# A minibinder for an archaeal PadR family regulator

Target, a PadR family transcriptional regulator from a Candidatus Aenigmatarchaeota archaeon: MQRPHERLKRKIEKENLWLFILSVLERNNNLTGAEIKQRLLEDFSLRIGTVTSYKVLYLLERGGYVKKERNKKTYSITIEGKKELKRGTSLLGEYNRILKHRIKVKRT

Starting binder, 63 residues: DEDLSPEENSLMADLFEELMKVLLEEWKRRHAGGRDPTEQELWDYLDEQEPAIKVIMAALFAQ

The two are predicted to dock like this:
């Protein structure tokens, strides 16, 4: 039986893989899909399937957050991708603050 | 999967890209005017299609 915080970790990783991919690309640009998968394993202990990784990369490219060089099949993060990564990490920090230090009482 | 050679990964990337072209055209055909999906619609669509994509990719790679 998985503990609640382990379930939280899995949900964040599986449903928000874009955060981790953009983080990898911010650190090391011009990576192939295979290199991105290897970096996810090395940097985050994330093992993901090939189809899942290419799905998220395709979606990020279509949204303008990454750019693909077709001849080399490498990916790089765009300016919009850097902004989106910052928005995502800032949101996580905000929830950390709310949950640890401030609990808003519902107003009626 | 985890043990794919560089050549196998390159082939998987090519096959995946071609499959995305097919899926996107199918989505457009089913929506009035052939419009492009929104970002949300595309995320939802590909999440829904991922099990089928995996089956198709596995079948193609077995050949």

The site is mostly helical. Target T50, V51, Y54, Y58, L59 and W18 offer surfaces for nonpolar packing, while K55, K68, R70 and K73 supply positive charge. The binder's first helix runs past target Y54 and Y58, and its second meets V51, K55 and L59.

All structures and binding effects described here are computed, and none has been measured. Each candidate is built on the running best, initially the starting binder, and compared with it.

## The first helix and its leading loop

With F16I+E17D+M57W, computed binding goes down. Binder F16 lies against target Y54, K55 and Y58, whereas the smaller isoleucine reaches only Y54. Shortening E17 to aspartate keeps the salt bridge to target K68, loses the one to R70 and leaves the acid near target E61, a like charge. W57 adds contact with target T50, apparently too little to compensate.

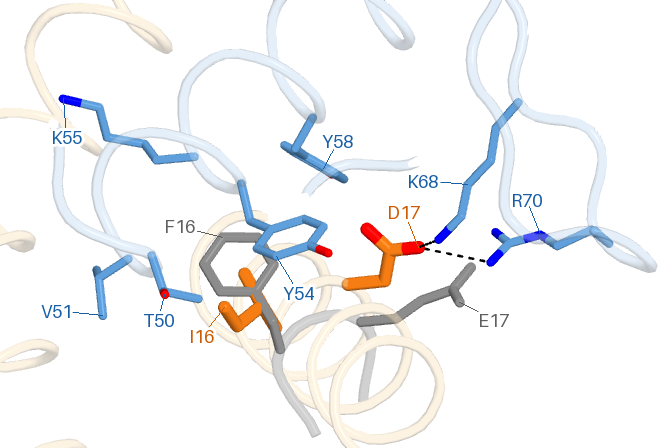
F16I and E17D near target Y54, K55, Y58, K68 and R70, with old side chains in gray, new ones in orange and target residues in blue. Throughout, dashed lines are the polar contacts of just the one model drawn; the text follows the consensus of the predictions, so the two can differ.

E2D+N9H+R29A makes predicted binding stronger and becomes the running best. Binder N9 only grazes the target, but histidine rests its ring on A34 and hydrogen-bonds to Y54. D2 forms salt bridges with target K37 and R47, where E2 had little contact. Position 29 has no lasting contact in either form. The new interactions at 2 and 9 could both contribute.

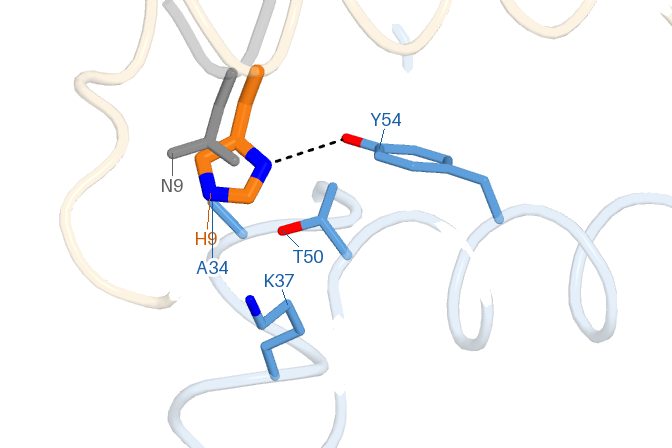
N9H beside target A34, K37, T50 and Y54.

## Contacts along the second helix

The calculation strongly disfavors L4F+L42Q+E50D, and the binder adopts a different pose. Binder L4 and L42 originally cover target T50 and L59/R62, respectively; F4 only brushes R62, and Q42 lands on T50. Binder E50 hydrogen-bonds to target T52 and pairs with K55, while D50 meets Y54 instead. With the whole binder displaced, the responsible change is hard to identify.

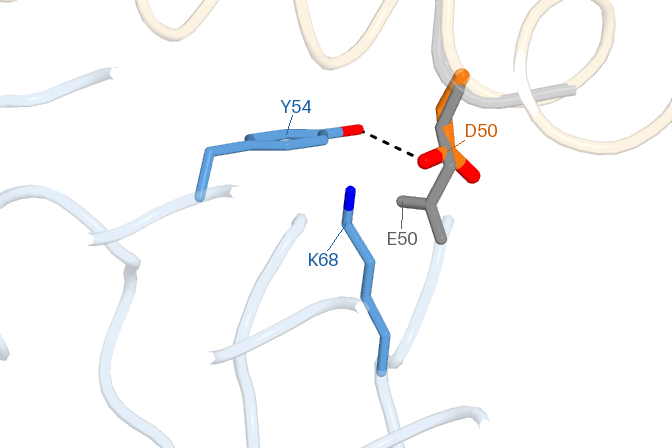
E50D with target Y54 and K68, the old binder overlaid on the new pose.

Predicted binding is weaker for A13Q+E17I+L46V. Binder Q13 keeps alanine's contact with target Y54 and adds a hydrogen bond to Y75. However, I17 cannot form the salt bridge to target K68, and V46 touches K55 and L59 without reaching Y58 as leucine does. Packing also slips at target T50, V51 and T52.

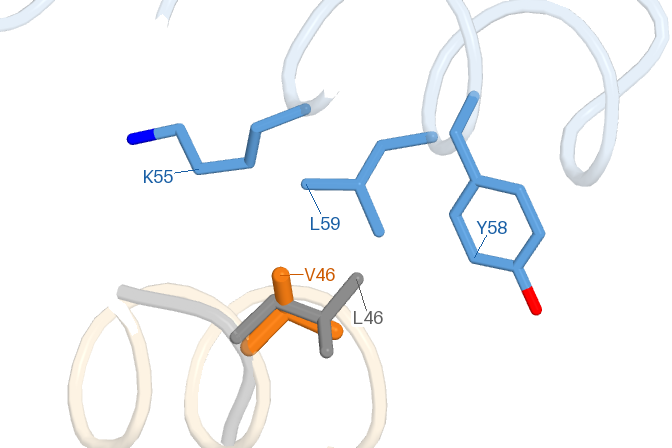
L46V against target K55, Y58 and L59.

M12F+E39L+L42M sends computed binding up, and all three changes join the running best. Binder F12 adds target V51 to the T50 and Y54 that methionine covers. L39 trades glutamate's hydrogen bond with target Y65 for packing against L59 and G63. Flexible M42 retains target L59 and R62 and also reaches Y58, although binder F16 loses that ring. Broader nonpolar coverage is a plausible explanation, with no single change isolated.

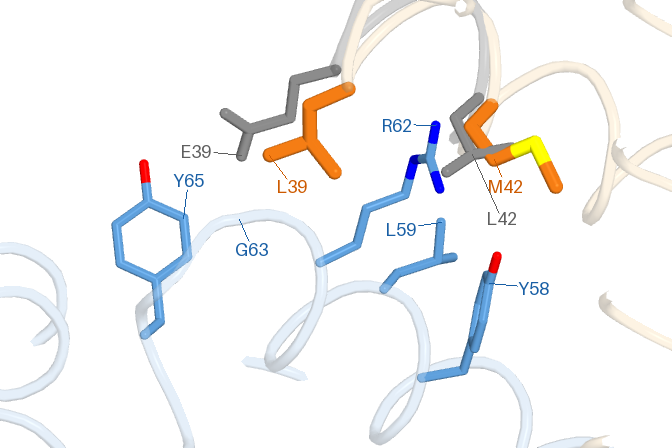
L42M and E39L among target Y58, L59, R62, G63 and Y65.

## Around target Y54 and K73

H9L+F16T+L39G is disfavored by the calculation. Leucine cannot make binder H9's hydrogen bond to target Y54, and it also leaves A34. T16 scarcely meets Y54, giving up phenylalanine's packing there and on K55. G39 has no side chain to cover target L59, and glycine tends to loosen helices. Binder M42 also loses target Y58 and L59.

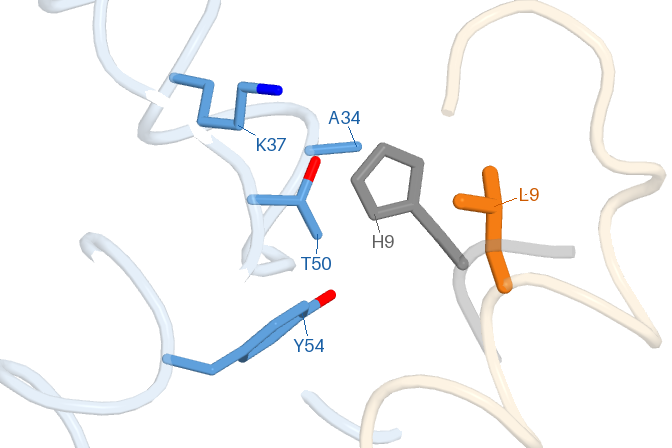
H9L near target A34, K37, T50 and Y54.

For H9F+F12L+F16A, computed binding goes down sharply. Binder F9 spreads farther than histidine, adding target G33, K37 and T50, and has a backbone hydrogen bond to Y54. Yet L12 and A16 retain only Y54, giving up target T50, V51 and K55. The binder's S10 hydrogen bonds to target K73 and E17 salt bridge to R70 disappear too. A new ring at 9 does not seem to offset these losses.

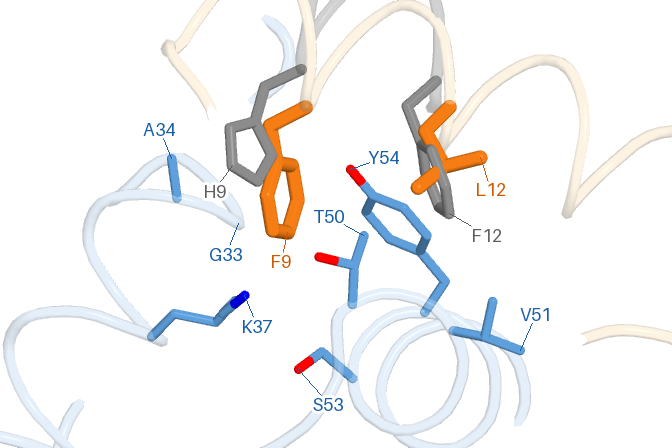
H9F and F12L with target G33, A34, K37, T50, V51, S53 and Y54.

S10D+L15K+R30S leaves predicted binding about the same, so the running best stays. Binder D10 replaces serine's hydrogen bonds to target K73 with a salt bridge and packing, perhaps an even trade. Positions 15 and 30 make no consistent target contact before or after, which fits their apparent tolerance.

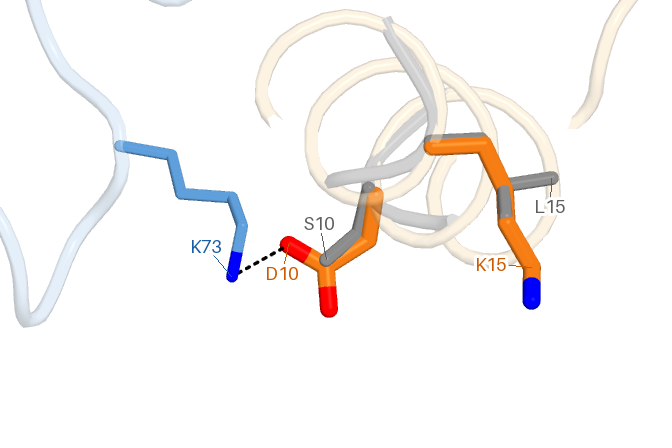
S10D and L15K, with target K73.

## Target K55 and its neighbors

Predicted binding is much weaker with F12T+L24V+E50K. Binder K50 still hydrogen-bonds to target T52, but it puts a positive charge beside K55, where glutamate formed a salt bridge. T12 keeps only target Y54 from the patch that phenylalanine covers. Position 24 remains marginal to the interface, making charge repulsion and lost packing the likelier causes.

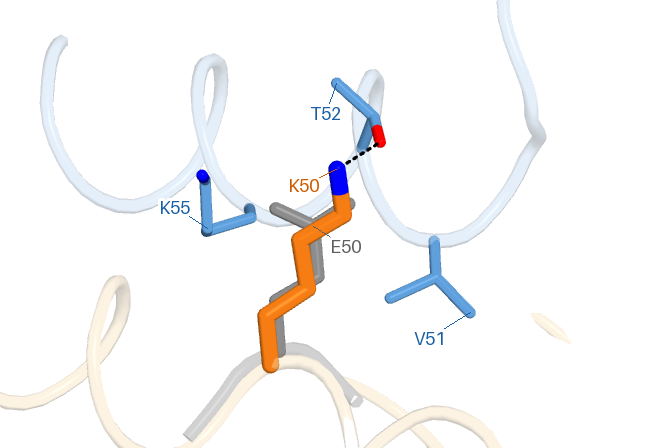
E50K beside target V51, T52 and K55.

D14E+F16Y+L46D is strongly disfavored by the calculation. Although equally acidic, binder E14 loses D14's salt bridge with target K73. Y16 keeps phenylalanine's contacts and adds target Y58. D46 loses Y58 and brings a charge against target L59, from which binder L39 and M42 also withdraw. Burying an acid in this nonpolar patch is probably costly.

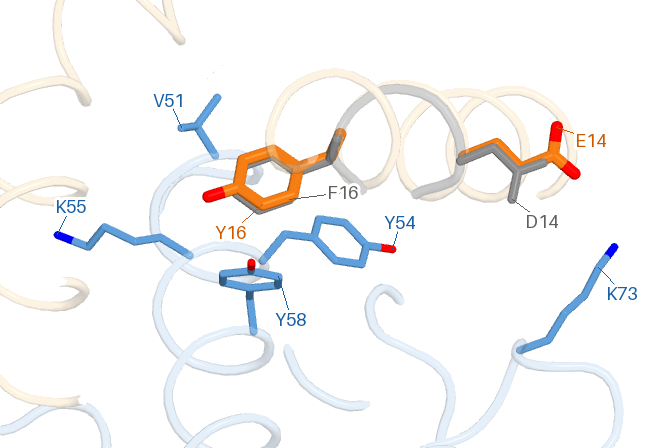
F16Y and D14E with target V51, Y54, K55, Y58 and K73.

Computed binding goes down steeply with M42F+L46K+E50N. No reliable pose emerges, so the new contacts are unknown. In the running best, binder M42 and L46 share target Y58 and L59, while E50 pairs with K55. Adding a lysine and removing an acid near target K55 would be expected to hurt, though this is only an inference.

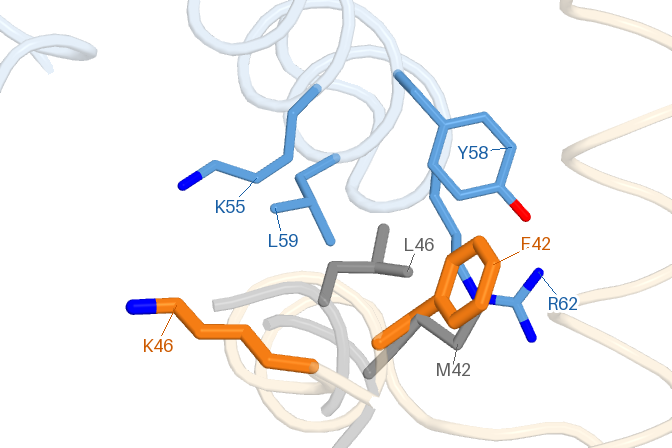
M42F and L46K near target K55, Y58, L59 and R62, the variant overlaid on the earlier design's pose.

M20E+P37A+E50D gives much weaker predicted binding, again without a dependable pose. Binder M20 had rested on target Y58, a role less suited to glutamate, while P37 only skimmed R62. D50 preserves the charge but may be too short to span target T52 and K55. Both candidates containing it fare poorly, though each has other changes.

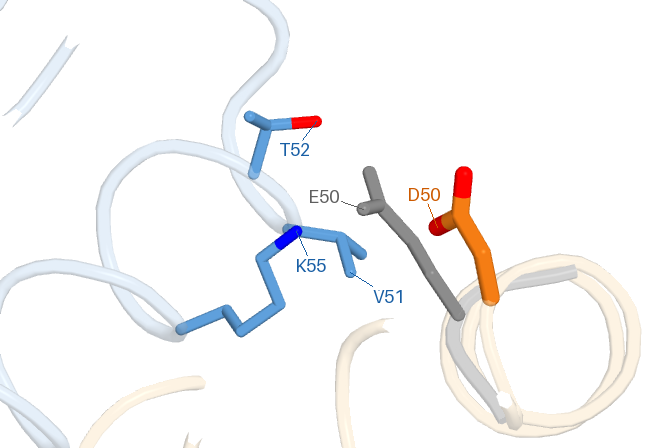
E50D near target V51, T52 and K55, the variant superimposed on the earlier design's pose.

## The patch around target L59

The calculation heavily disfavors L39I+M42W+W43Y. Binder I39 shifts from target L59 and G63 to R62. Bulky W42 contacts and hydrogen-bonds to target Y58 but abandons L59 and R62. Y43 keeps target L59 without reaching W18 as tryptophan does. All these side chains can pack, so the losses suggest that shape matters alongside hydrophobicity.

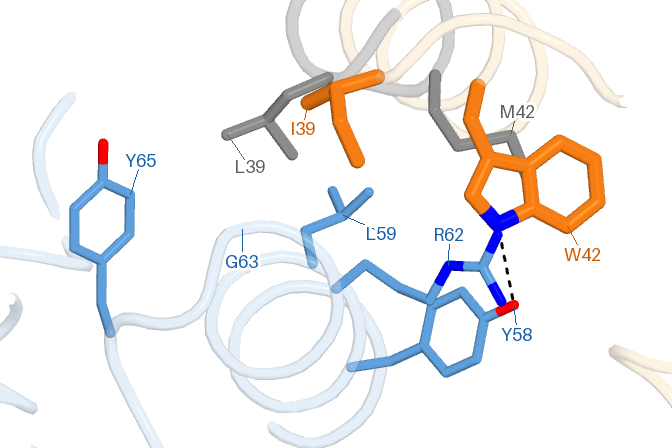
M42W and L39I around target Y58, L59, R62, G63 and Y65.

With A13I+E17S+L39K, predicted binding is far weaker. None of the new residues holds a stable target contact. Gone are binder A13's packing on target Y54, E17's salt bridges to K68 and R70, and L39's cover of L59 and G63. Serine lacks the charge for the basic pair, lysine is a poor match for L59, and isoleucine may not fit where alanine sat.

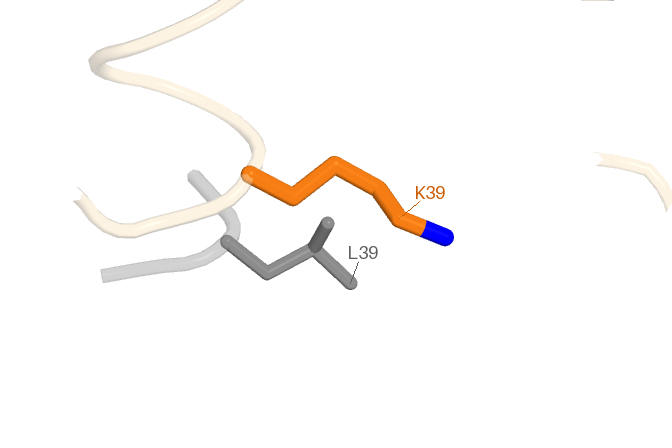
L39K with the old binder overlaid on the new pose, where no target residue is near enough to draw.

## Across the two helices

F12W+E50R+I53E drives computed binding far down and yields no trustworthy pose. Binder F12 and I53 both previously touched target V51; tryptophan might crowd that spot, and glutamate would bring charge to it. R50 would replace target K55's acidic partner with a like charge. Without a pose, these explanations remain conjecture.

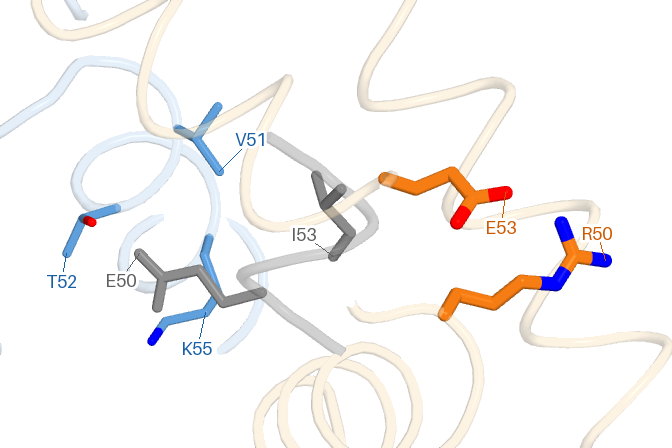
F12W's companion changes, E50R and I53E, near target V51, T52 and K55, the variant overlaid on the earlier design's pose.

Predicted binding is much weaker for H9Y+S10A+L46I. Binder Y9 stays on target A34 but lacks histidine's hydrogen bond to Y54. A10 touches target K73 without serine's hydrogen bonds. I46, which branches nearer the backbone than leucine, misses target Y58. Binder W43 gains target L60, but L39 loses L59. Several modest losses may add up here.

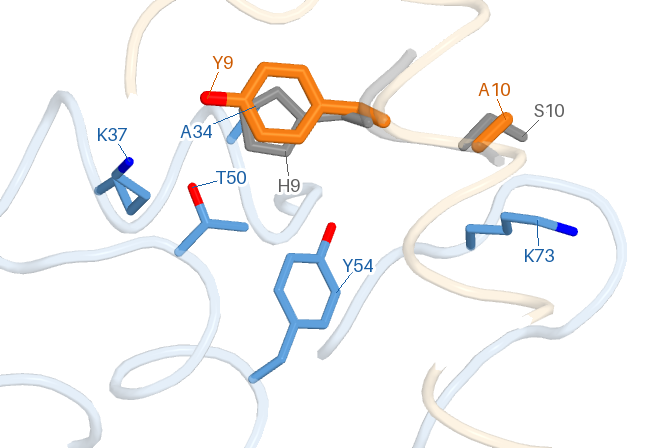
H9Y and S10A with target A34, K37, T50, Y54 and K73.

Computed binding goes down with L39A+L46Y+M57L. Binder Y46 preserves leucine's contacts with target K55, Y58 and L59, and W43 picks up V56. However, A39 no longer reaches target L59 or G63, and L57 only grazes V51, where methionine packed. The shorter side chains are the more apparent explanation, though tyrosine's own effect is not separated.

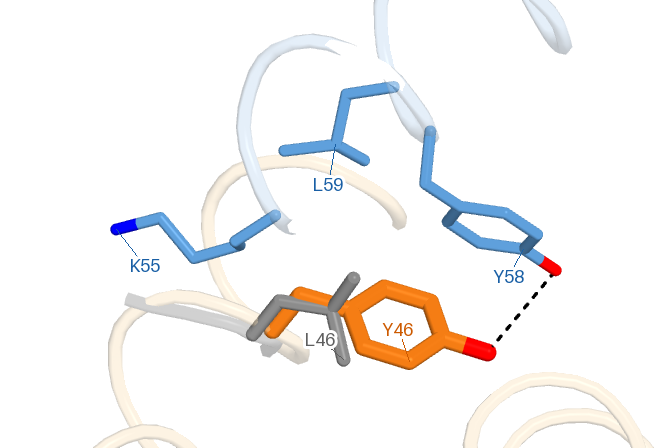
L46Y against target K55, Y58 and L59.

## What this target wants

The best design overall carries E2D+N9H+M12F+R29A+E39L+L42M. Its predicted binding is stronger than the starting binder's, and its interface is modelled with confidence.

Final sequence: DDDLSPEEHSLFADLFEELMKVLLEEWKARHAGGRDPTLQEMWDYLDEQEPAIKVIMAALFAQ

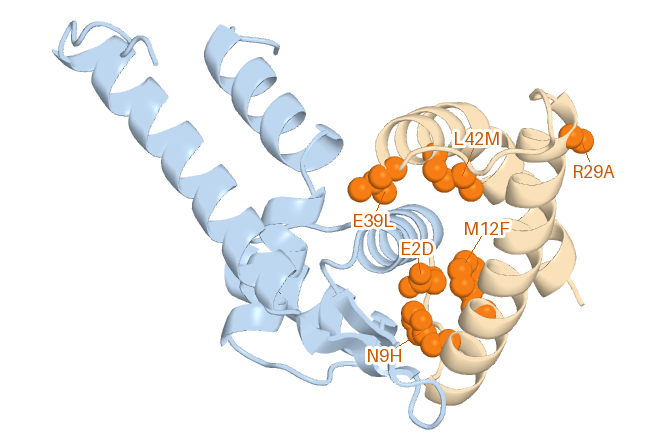
The final complex, with the target in pale blue, the binder in pale orange and side chains that differ from the start as orange spheres.

The predictions favor well-fitted nonpolar side chains in the center, although changes came in groups and individual preferences are inferred. On the binder's first helix, F12, A13 and F16 gather around target Y54, H9 hydrogen-bonds to it, and M20 meets Y58. On the second, L39, M42, W43 and L46 surround target L59, while I53, K54 and M57 cover V51.

They also favor acids placed to reach the target's basic residues: binder D2 for K37, D14 for K73, E17 for K68 and R70, and D47 and E50 for K55. Length appears to matter as well as charge, and every candidate that replaces E50 has much weaker predicted binding. Binder position 10 seems to accept serine or aspartate, and positions 15, 29 and 30 look tolerant.

The calculations argue against positive charge facing target K55, charged side chains against L59 or V51, and shrinking binder positions 12, 16, 39 or 46. Extra bulk or a new contact is no guarantee of stronger predicted binding when existing packing and salt bridges are lost.